Side-chain replacements in a nanobody against a fungal A/B barrel protein

The target is a stress-response A/B barrel domain-containing protein from Hymenochaetaceae, or possibly one domain of it.

Target sequence: MTIYHIVLIKFTSGATIGQKEAWKSGITSLSSSIPQIKEIVSGKKLPHVKDGGWDDGVIMKFDGEADLKVYQDAAPHREYQVATAEQTADKLIFDIEA

Starting nanobody: QVQLQESGGGLVQAGGSLRLSCAASGRTISDYLMGWFRQAPGKEREFVATVGWSGSTKVYADFVKGRFTLSRDNAKNMVYLQMNSLKPEDTAVYYCGALTLPIPFRDGKSYDYWGQGTQVTVSS

The predicted pose of the binder on its target:
């Protein structure tokens, strides 16, 4: 069963273009250091009247909840969170098993 | 495309202080995560500290133990490392680095640009 780990972000009002780009490039780069990440789906956020004001997002795939937990506890992931905290106003995590 | 130049190194007695500066040109440092590394003779370059884009996020190596303070001034295109309570073990060439990806910021191999380094020598 595949875990679809959905992450949405609201950036701080002062976040620079570089900080917004680093959020996405940083999370996509995690697959090179965390083999439990099977796929990362990222791209251009499309505007929608019902998007809740979320600015961007990614979908990450894992082979199961155990691999998701390894990712969540991994040092590269925690380092990524430290590095991108200052541009993060809010996050939504929404996981689906299919 | 960003050029980095460190300054402020020198000879100091144990317990003393130095303030290192990293001047950037070519591009604004506001687009980069900025770090300091050091390298003693015969050793690999090791992580000292990193500061986030705004200057509010700062991460230090464990050996710093509150002795160093990292800051950045994006308007002046400068990064600073205030080093207090210096020990002979702090003797090294100190390098300023710029990183476009946010991770791994503790790994010197990930940094895209480097200065030439400034020598810090702490005598006992």
């Amino acid at each position: 069963m595949t875990i679809y780990h959905i992450v949405l972000i609201k950036f701080t009002s002062g976040a620079t273009i570089g900080q917004k780009e680093a959020w996405k490039s940083g999370i996509t780069s995690l697959s090179s250091s965390i083999p439990q990440i099977k796929e990362i789906v990222s791209g251009k956020k499309l505007p929608h009247v019902k998007d809740g004001g979320w600015d961007d997002g990614v979908i990450m795939k894992f082979d199961g909840e155990a691999d998701l937990k390894v990712y969540q506890d991994a040092a590269p992931h925690r380092e990524y969170q430290v590095a991108t905290a200052e541009q993060t106003a809010d996050k939504l995590i929404f996981d689906i098993e299919a | 495309q960003v050029q980095l130049q460190e300054s402020g190194g020198g000879l100091v007695q144990a317990g003393g202080s130095l303030r290192l500066s990293c001047a950037a040109s070519g591009r604004t440092i506001s687009d980069y995560l900025m770090g300091w590394f050091r390298q003693a003779p015969g050793k690999e370059r090791e992580f000292v500290a990193t500061v986030g884009w705004s200057g509010s996020t700062k991460v230090y190596a464990d050996f710093v133990k509150g002795r160093f303070t990292l800051s950045r001034d994006n308007a002046k295109n400068m990064v600073y490392l205030q080093m207090n309570s210096l020990k002979p073990e702090d003797t090294a060439v100190y390098y300023c680095g710029a990183l476009t990806l946010p991770i791994p910021f503790r790994d010197g191999k990930s940094y895209d640009y480097w200065g030439q380094g400034t020598q810090v020598t702490v005598s006992s």

The site spans two helical stretches of the target, Gly18 to Leu30 and Glu79 to Thr84, with neighboring loop residues such as Glu86. Numbering is sequential along each chain rather than by antibody convention. All structures and outcomes are computed, and none is confirmed by experiment. Every replacement is in the binder, and each variant is compared with the parent, the best design so far.

1. Does the nanobody bind better with G52D, S54N and R106Y? No, it is predicted to bind worse. In the parent, Ser54 hydrogen-bonds to target Glu86 and Arg106 forms a salt bridge with target Glu79. The variant has no reliable pose, but tyrosine cannot supply that charge, and Asp52 may repel Glu86.

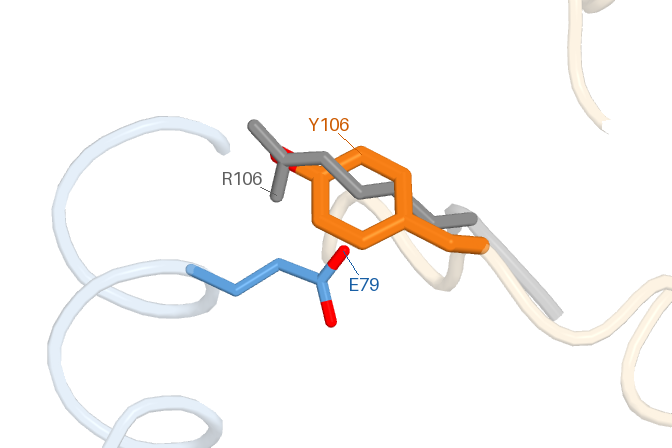
R106Y overlaid on the parent's pose near Glu79, with the old side chain gray, the new one orange and target residues blue. Throughout, dashed lines are the polar contacts of just the one model drawn; some don't hold up in repeat predictions, and the text doesn't count them.

2. Does the T57F, P104R, F105R variant bind more tightly than the parent? No, modelled binding is weaker, and its placement is uncertain. Phenylalanine cannot make Thr57's side-chain hydrogen bond to target Glu86, and arginine probably fits poorly where Phe105 rests against target Glu79, Val82 and Ala83.

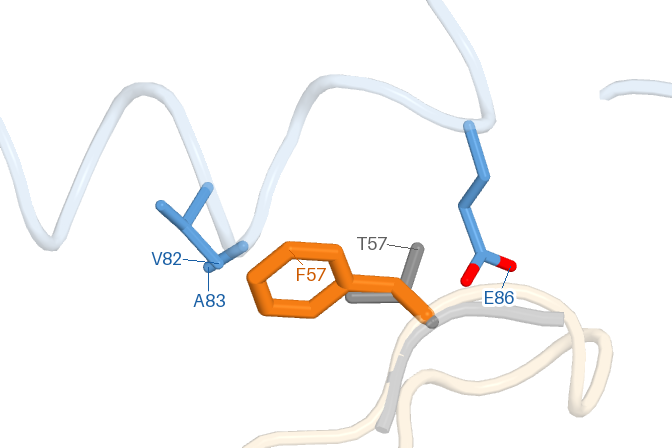
T57F overlaid on the parent's pose, with target Val82, Ala83 and Glu86.

3. Is the S30R, D31N, S54T variant worth synthesizing for tighter binding? Likely so, since predicted binding improves. In CDR1, Arg30 now lies against target Thr16 and makes a backbone hydrogen bond with Gln19. Asn31 hydrogen-bonds to target Thr16 and touches Gly18, where aspartate had no lasting contact. Thr54 keeps serine's bonds to target Glu86 and adds packing against Glu86 and Gln87. The credit cannot be divided, and all three carry forward.

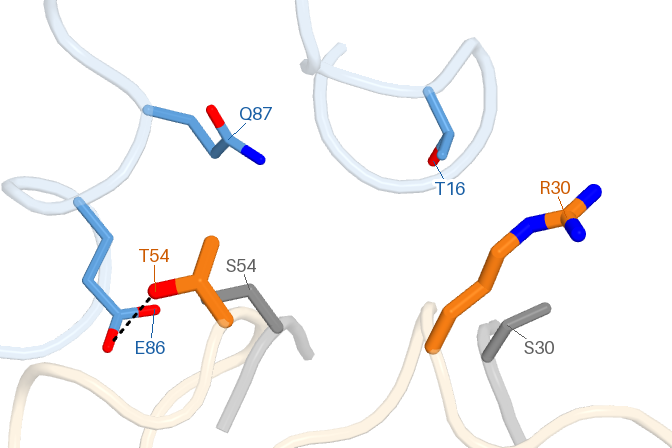
S54T and S30R, with target Thr16, Glu86 and Gln87.

4. Do G55L, I103L and F105L weaken the interaction? Yes, greatly, according to the prediction, which finds no dependable pose. In the parent, Ile103 nestles against target Leu30, Glu79 and Tyr80, and Phe105 covers Val82 and Ala83. Leucine keeps both positions hydrophobic but changes their shape, and may also crowd the loop at binder position 55.

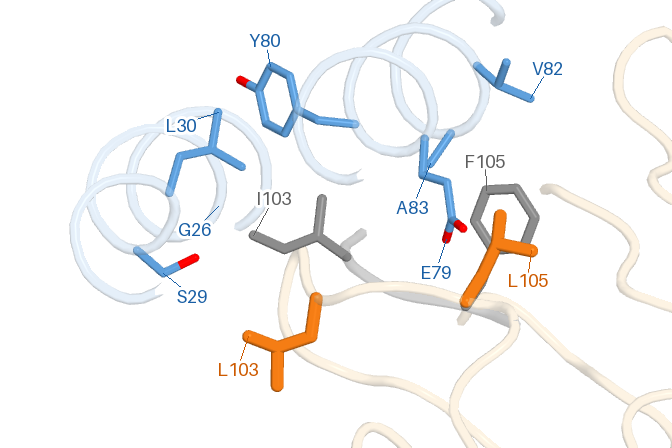
I103L and F105L overlaid on the parent's pose, with target Leu30, Glu79, Tyr80, Val82 and Ala83.

5. Is binding better after N31S, G52H and P104M, or not? It is computed to be far worse, with no trustworthy pose. Serine may be too short for Asn31's bond to target Thr16. The binder's Gly52 and Pro104 only graze the target, so any harm there may come from crowding or altered loop shape.

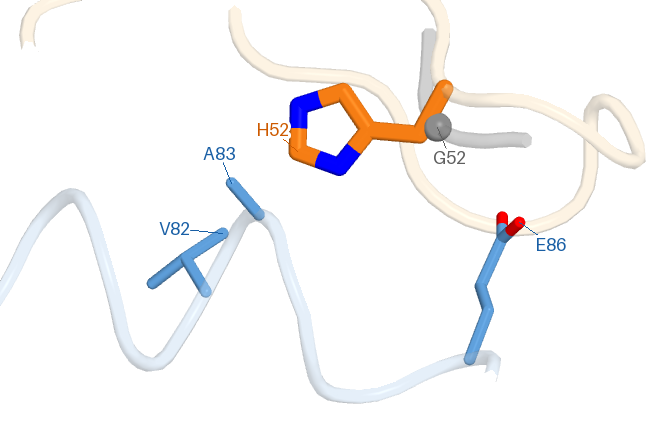
G52H, with target Val82, Ala83 and Glu86.

6. Does the nanobody bind better with N31T and R106S? No, it is expected to bind much worse, and its position is unresolved. The amide that bonds to target Thr16 and the charge that pairs with target Glu79 both give way to short hydroxyl side chains. Either loss could matter.

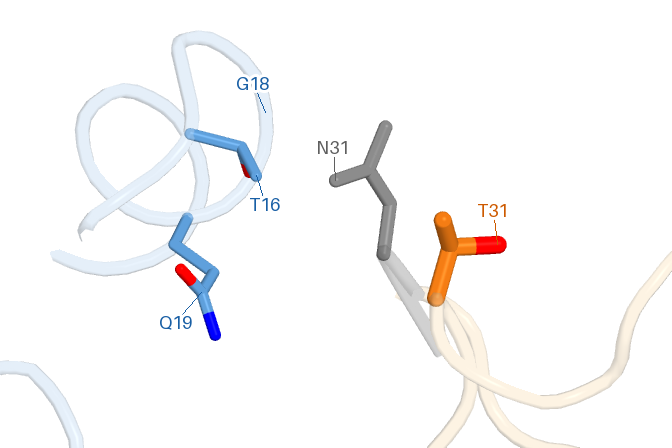
N31T, with target Thr16, Gly18 and Gln19.

7. Does the N31L, L33D, V59T variant bind more tightly than the parent? No, predicted binding is far weaker, without a settled pose. Leu31 has no polar group for target Thr16, and Asp33 puts a charge where leucine met the methyl group of target Ala83. The binder's Val59 only brushed target Val82.

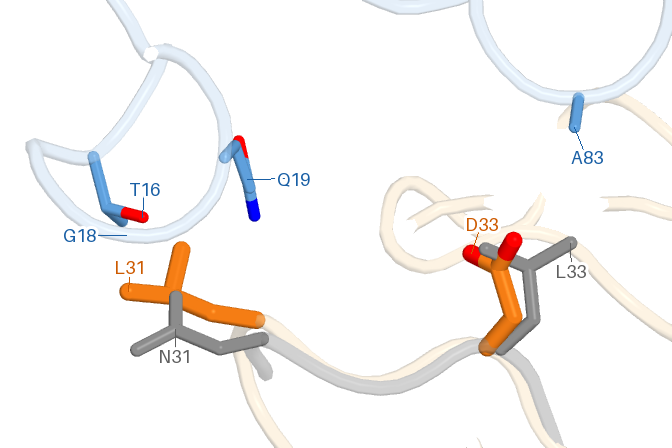
N31L and L33D overlaid on the parent's pose, with target Thr16, Gly18 and Ala83.

8. Is the R30D, F105R variant worth making? No, it is predicted to bind far worse and cannot be placed reliably. Aspartate lacks the long chain that Arg30 lays against target Thr16. Arginine at binder position 105 again accompanies a loss, suggesting that the nearby target Glu79 does not compensate for giving up the ring's nonpolar packing.

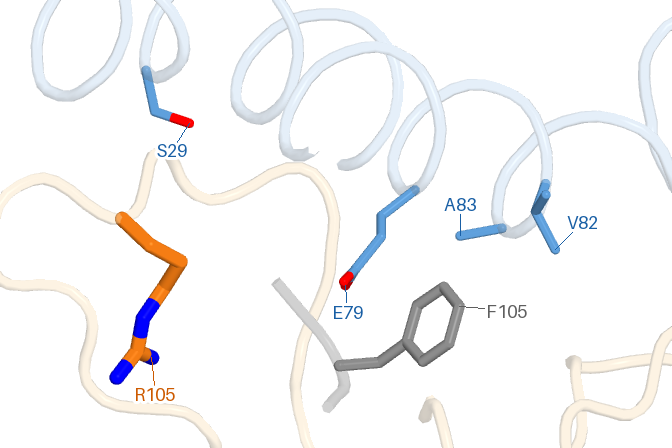
F105R overlaid on the parent's pose, with target Glu79, Val82 and Ala83.

9. Do I103V and P104G weaken the interaction? No, the modelled interaction tightens greatly. Ile103 touched target Leu30, Glu79 and Tyr80, whereas Val103 sits against Gly26 and Tyr80. Gly104, like proline, hardly meets target Glu79, and Phe105 loses a backbone hydrogen bond to it. These contacts do not explain the gain, though a smaller side chain and freer backbone may let CDR3 settle better. Both replacements carry forward.

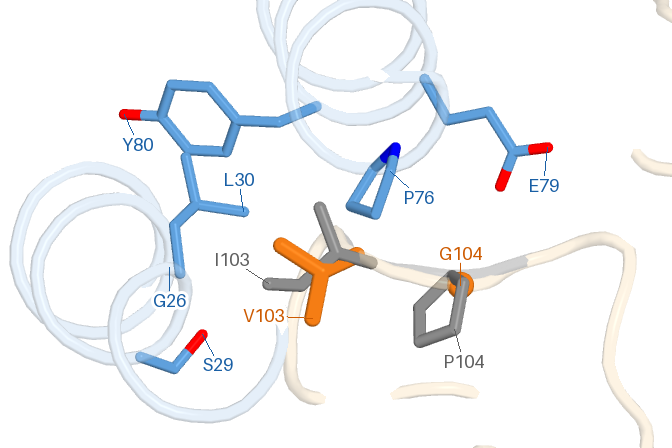
I103V and P104G, with target Gly26, Leu30, Glu79 and Tyr80.

10. Is binding better after P102L and F105Y, or not? The prediction is much worse, and no convincing pose emerges. The binder's Pro102 fits among target Ala22, Gly26, Tyr80 and Thr84, where leucine may be too bulky. Tyr105 adds a hydroxyl that the largely nonpolar patch at target Val82 and Ala83 may not accommodate.

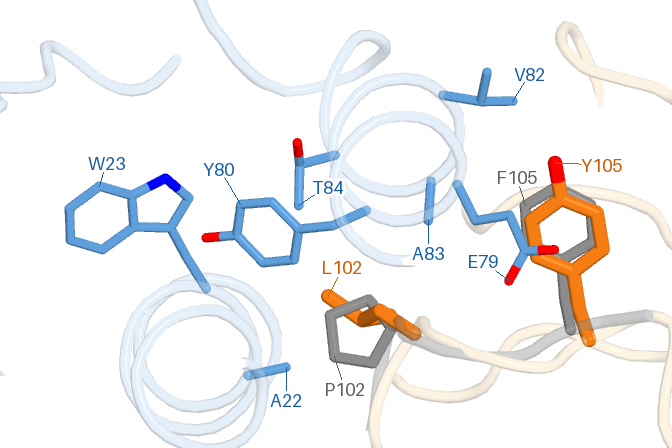
P102L and F105Y, with target Ala22, Tyr80, Val82, Ala83 and Thr84.

11. Does the nanobody bind better with T54S, T57G and R106S? No, computed binding is far worse. Ser54 keeps its hydrogen bonds to target Glu86 but loses the packing. Gly57 gives up threonine's contacts with Glu86, and the binder's Ser56 loses a backbone bond there. Ser106 hydrogen-bonds to target Glu79, but the salt bridge is gone. The new bonds apparently cannot offset these combined losses.

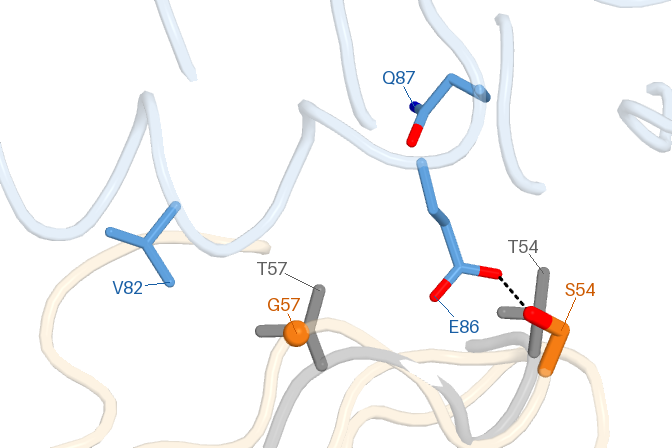
T54S and T57G, with target Val82, Glu86 and Gln87.

12. Does the L33M, G104R, R106N variant bind more tightly than the parent? No, binding is expected to be much weaker, and the pose is undetermined. Asn106 cannot form the salt bridge with target Glu79, and Arg104 evidently does not rescue the variant. Met33 stays nonpolar where leucine met target Ala83, but its own effect is unknown.

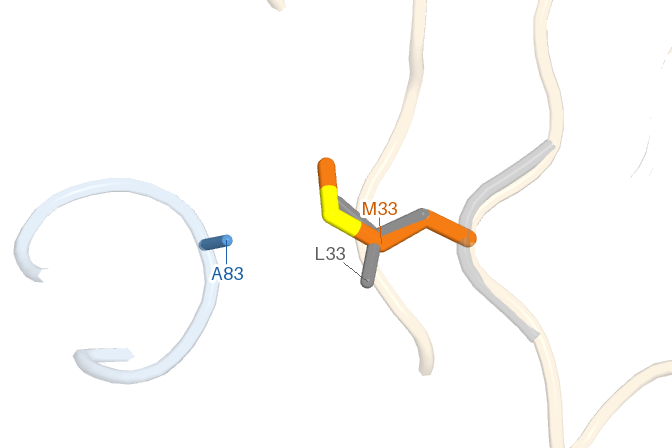
L33M overlaid on the parent's pose, with target Ala83.

13. Is the G52R, S56E, L101Y variant worth synthesizing? No, it is predicted to bind far worse, with no credible pose. Glu56 trades a hydroxyl that bonds to target Glu86 for a potentially repelling charge. Arg52 adds bulk, and Tyr101 may be too large where leucine lies against target Ser25 and Gly26.

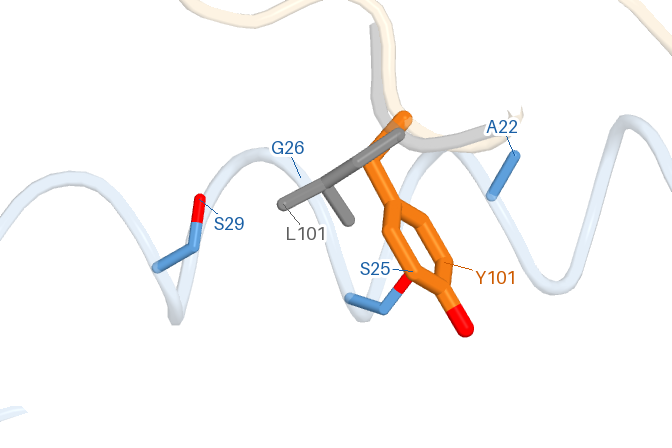
L101Y overlaid on the parent's pose, with target Ala22, Ser25, Gly26 and Ser29.

14. Do N31Y, G52W and G55H weaken the interaction? Yes, severely in the model, which cannot place the variant with confidence. Rings replace the amide bonded to target Thr16 and two glycines bordering target Glu86. Every variant that alters the binder's Gly52 fares worse, hinting at limited room, although none changes it alone.

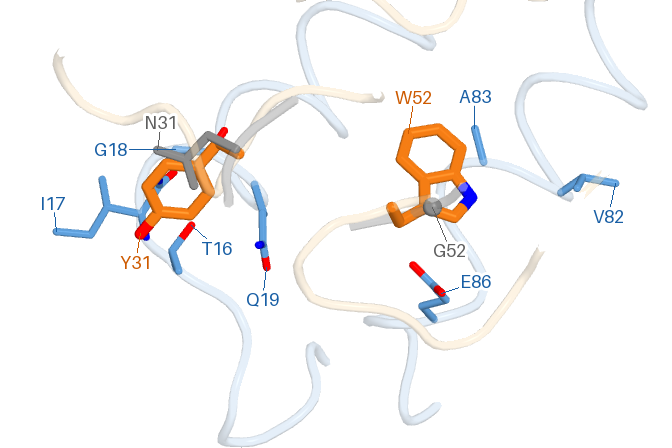
N31Y and G52W overlaid on the parent's pose, with target Thr16, Gly18, Ala83 and Glu86.

15. Is binding better after S56A and G104S, or not? It is predicted to be far worse, and the pose is again uncertain. Alanine removes Ser56's hydroxyl, a partner for target Glu86. Serine at binder position 104, which scarcely touched the target, may restrict the backbone freedom that glycine allows.

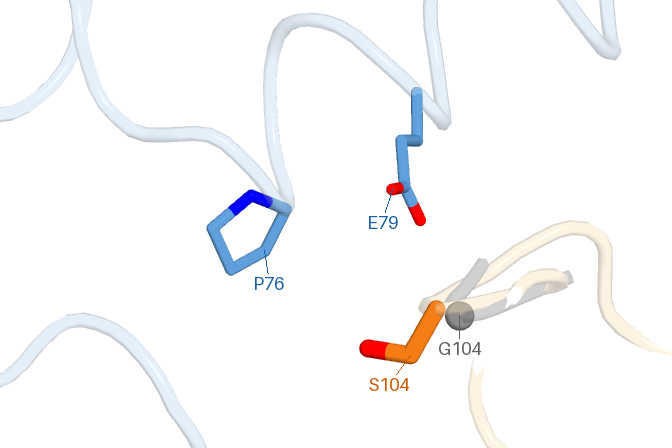
G104S, with target Pro76 and Glu79.

16. Does the nanobody bind better with S56H and T57H? No, modelled binding is worse. Both histidines keep backbone bonds to target Glu86, and His57 still packs against it, but Ser56's side-chain bond disappears. In CDR3, Phe105 loses contact with target Ala83 and Arg106 its packing on target Glu79, suggesting a shift across the interface.

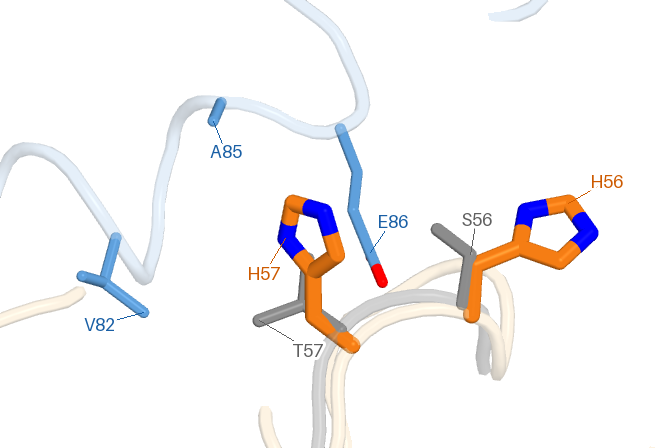
T57H and S56H, with target Val82, Ala85 and Glu86.

The best design is variant 9, which carries S30R, D31N, S54T, I103V and P104G. It has a confidently modelled interface and is predicted to bind far better than the starting nanobody.

Final sequence: QVQLQESGGGLVQAGGSLRLSCAASGRTIRNYLMGWFRQAPGKEREFVATVGWTGSTKVYADFVKGRFTLSRDNAKNMVYLQMNSLKPEDTAVYYCGALTLPVGFRDGKSYDYWGQGTQVTVSS

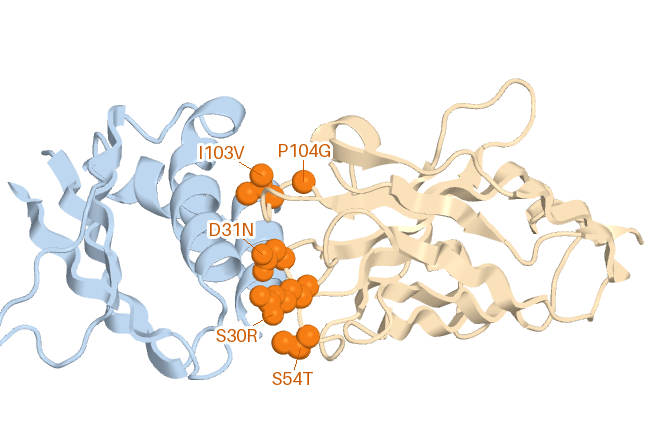
The final complex, with the target pale blue, the binder pale orange and side chains that differ from the start as orange spheres.

What does this target want from a binder? Since replacements always come in groups, each preference is an inference. Around target Glu86, the predictions favor small hydroxyl-bearing residues in CDR2 (Thr54, Ser56 and Thr57), with glycines at 52 and 55 and Trp53 lying across target Gln19, Ala22, Thr84 and Gln87. Along the helices, they favor closely fitting nonpolar binder residues: Leu33, Leu101, Pro102, Val103 and Phe105, with a flexible Gly104. The binder's Arg106 supplies the positive charge for target Glu79, while its Arg30 and Asn31 provide packing and hydrogen bonds around target Thr16 to Gln19.

The predictions argue against adding bulk or negative charge beside target Glu86, putting charged groups on the Val82 and Ala83 patch, and giving up the binder's Asn31 amide, Phe105 ring or Arg106 salt bridge.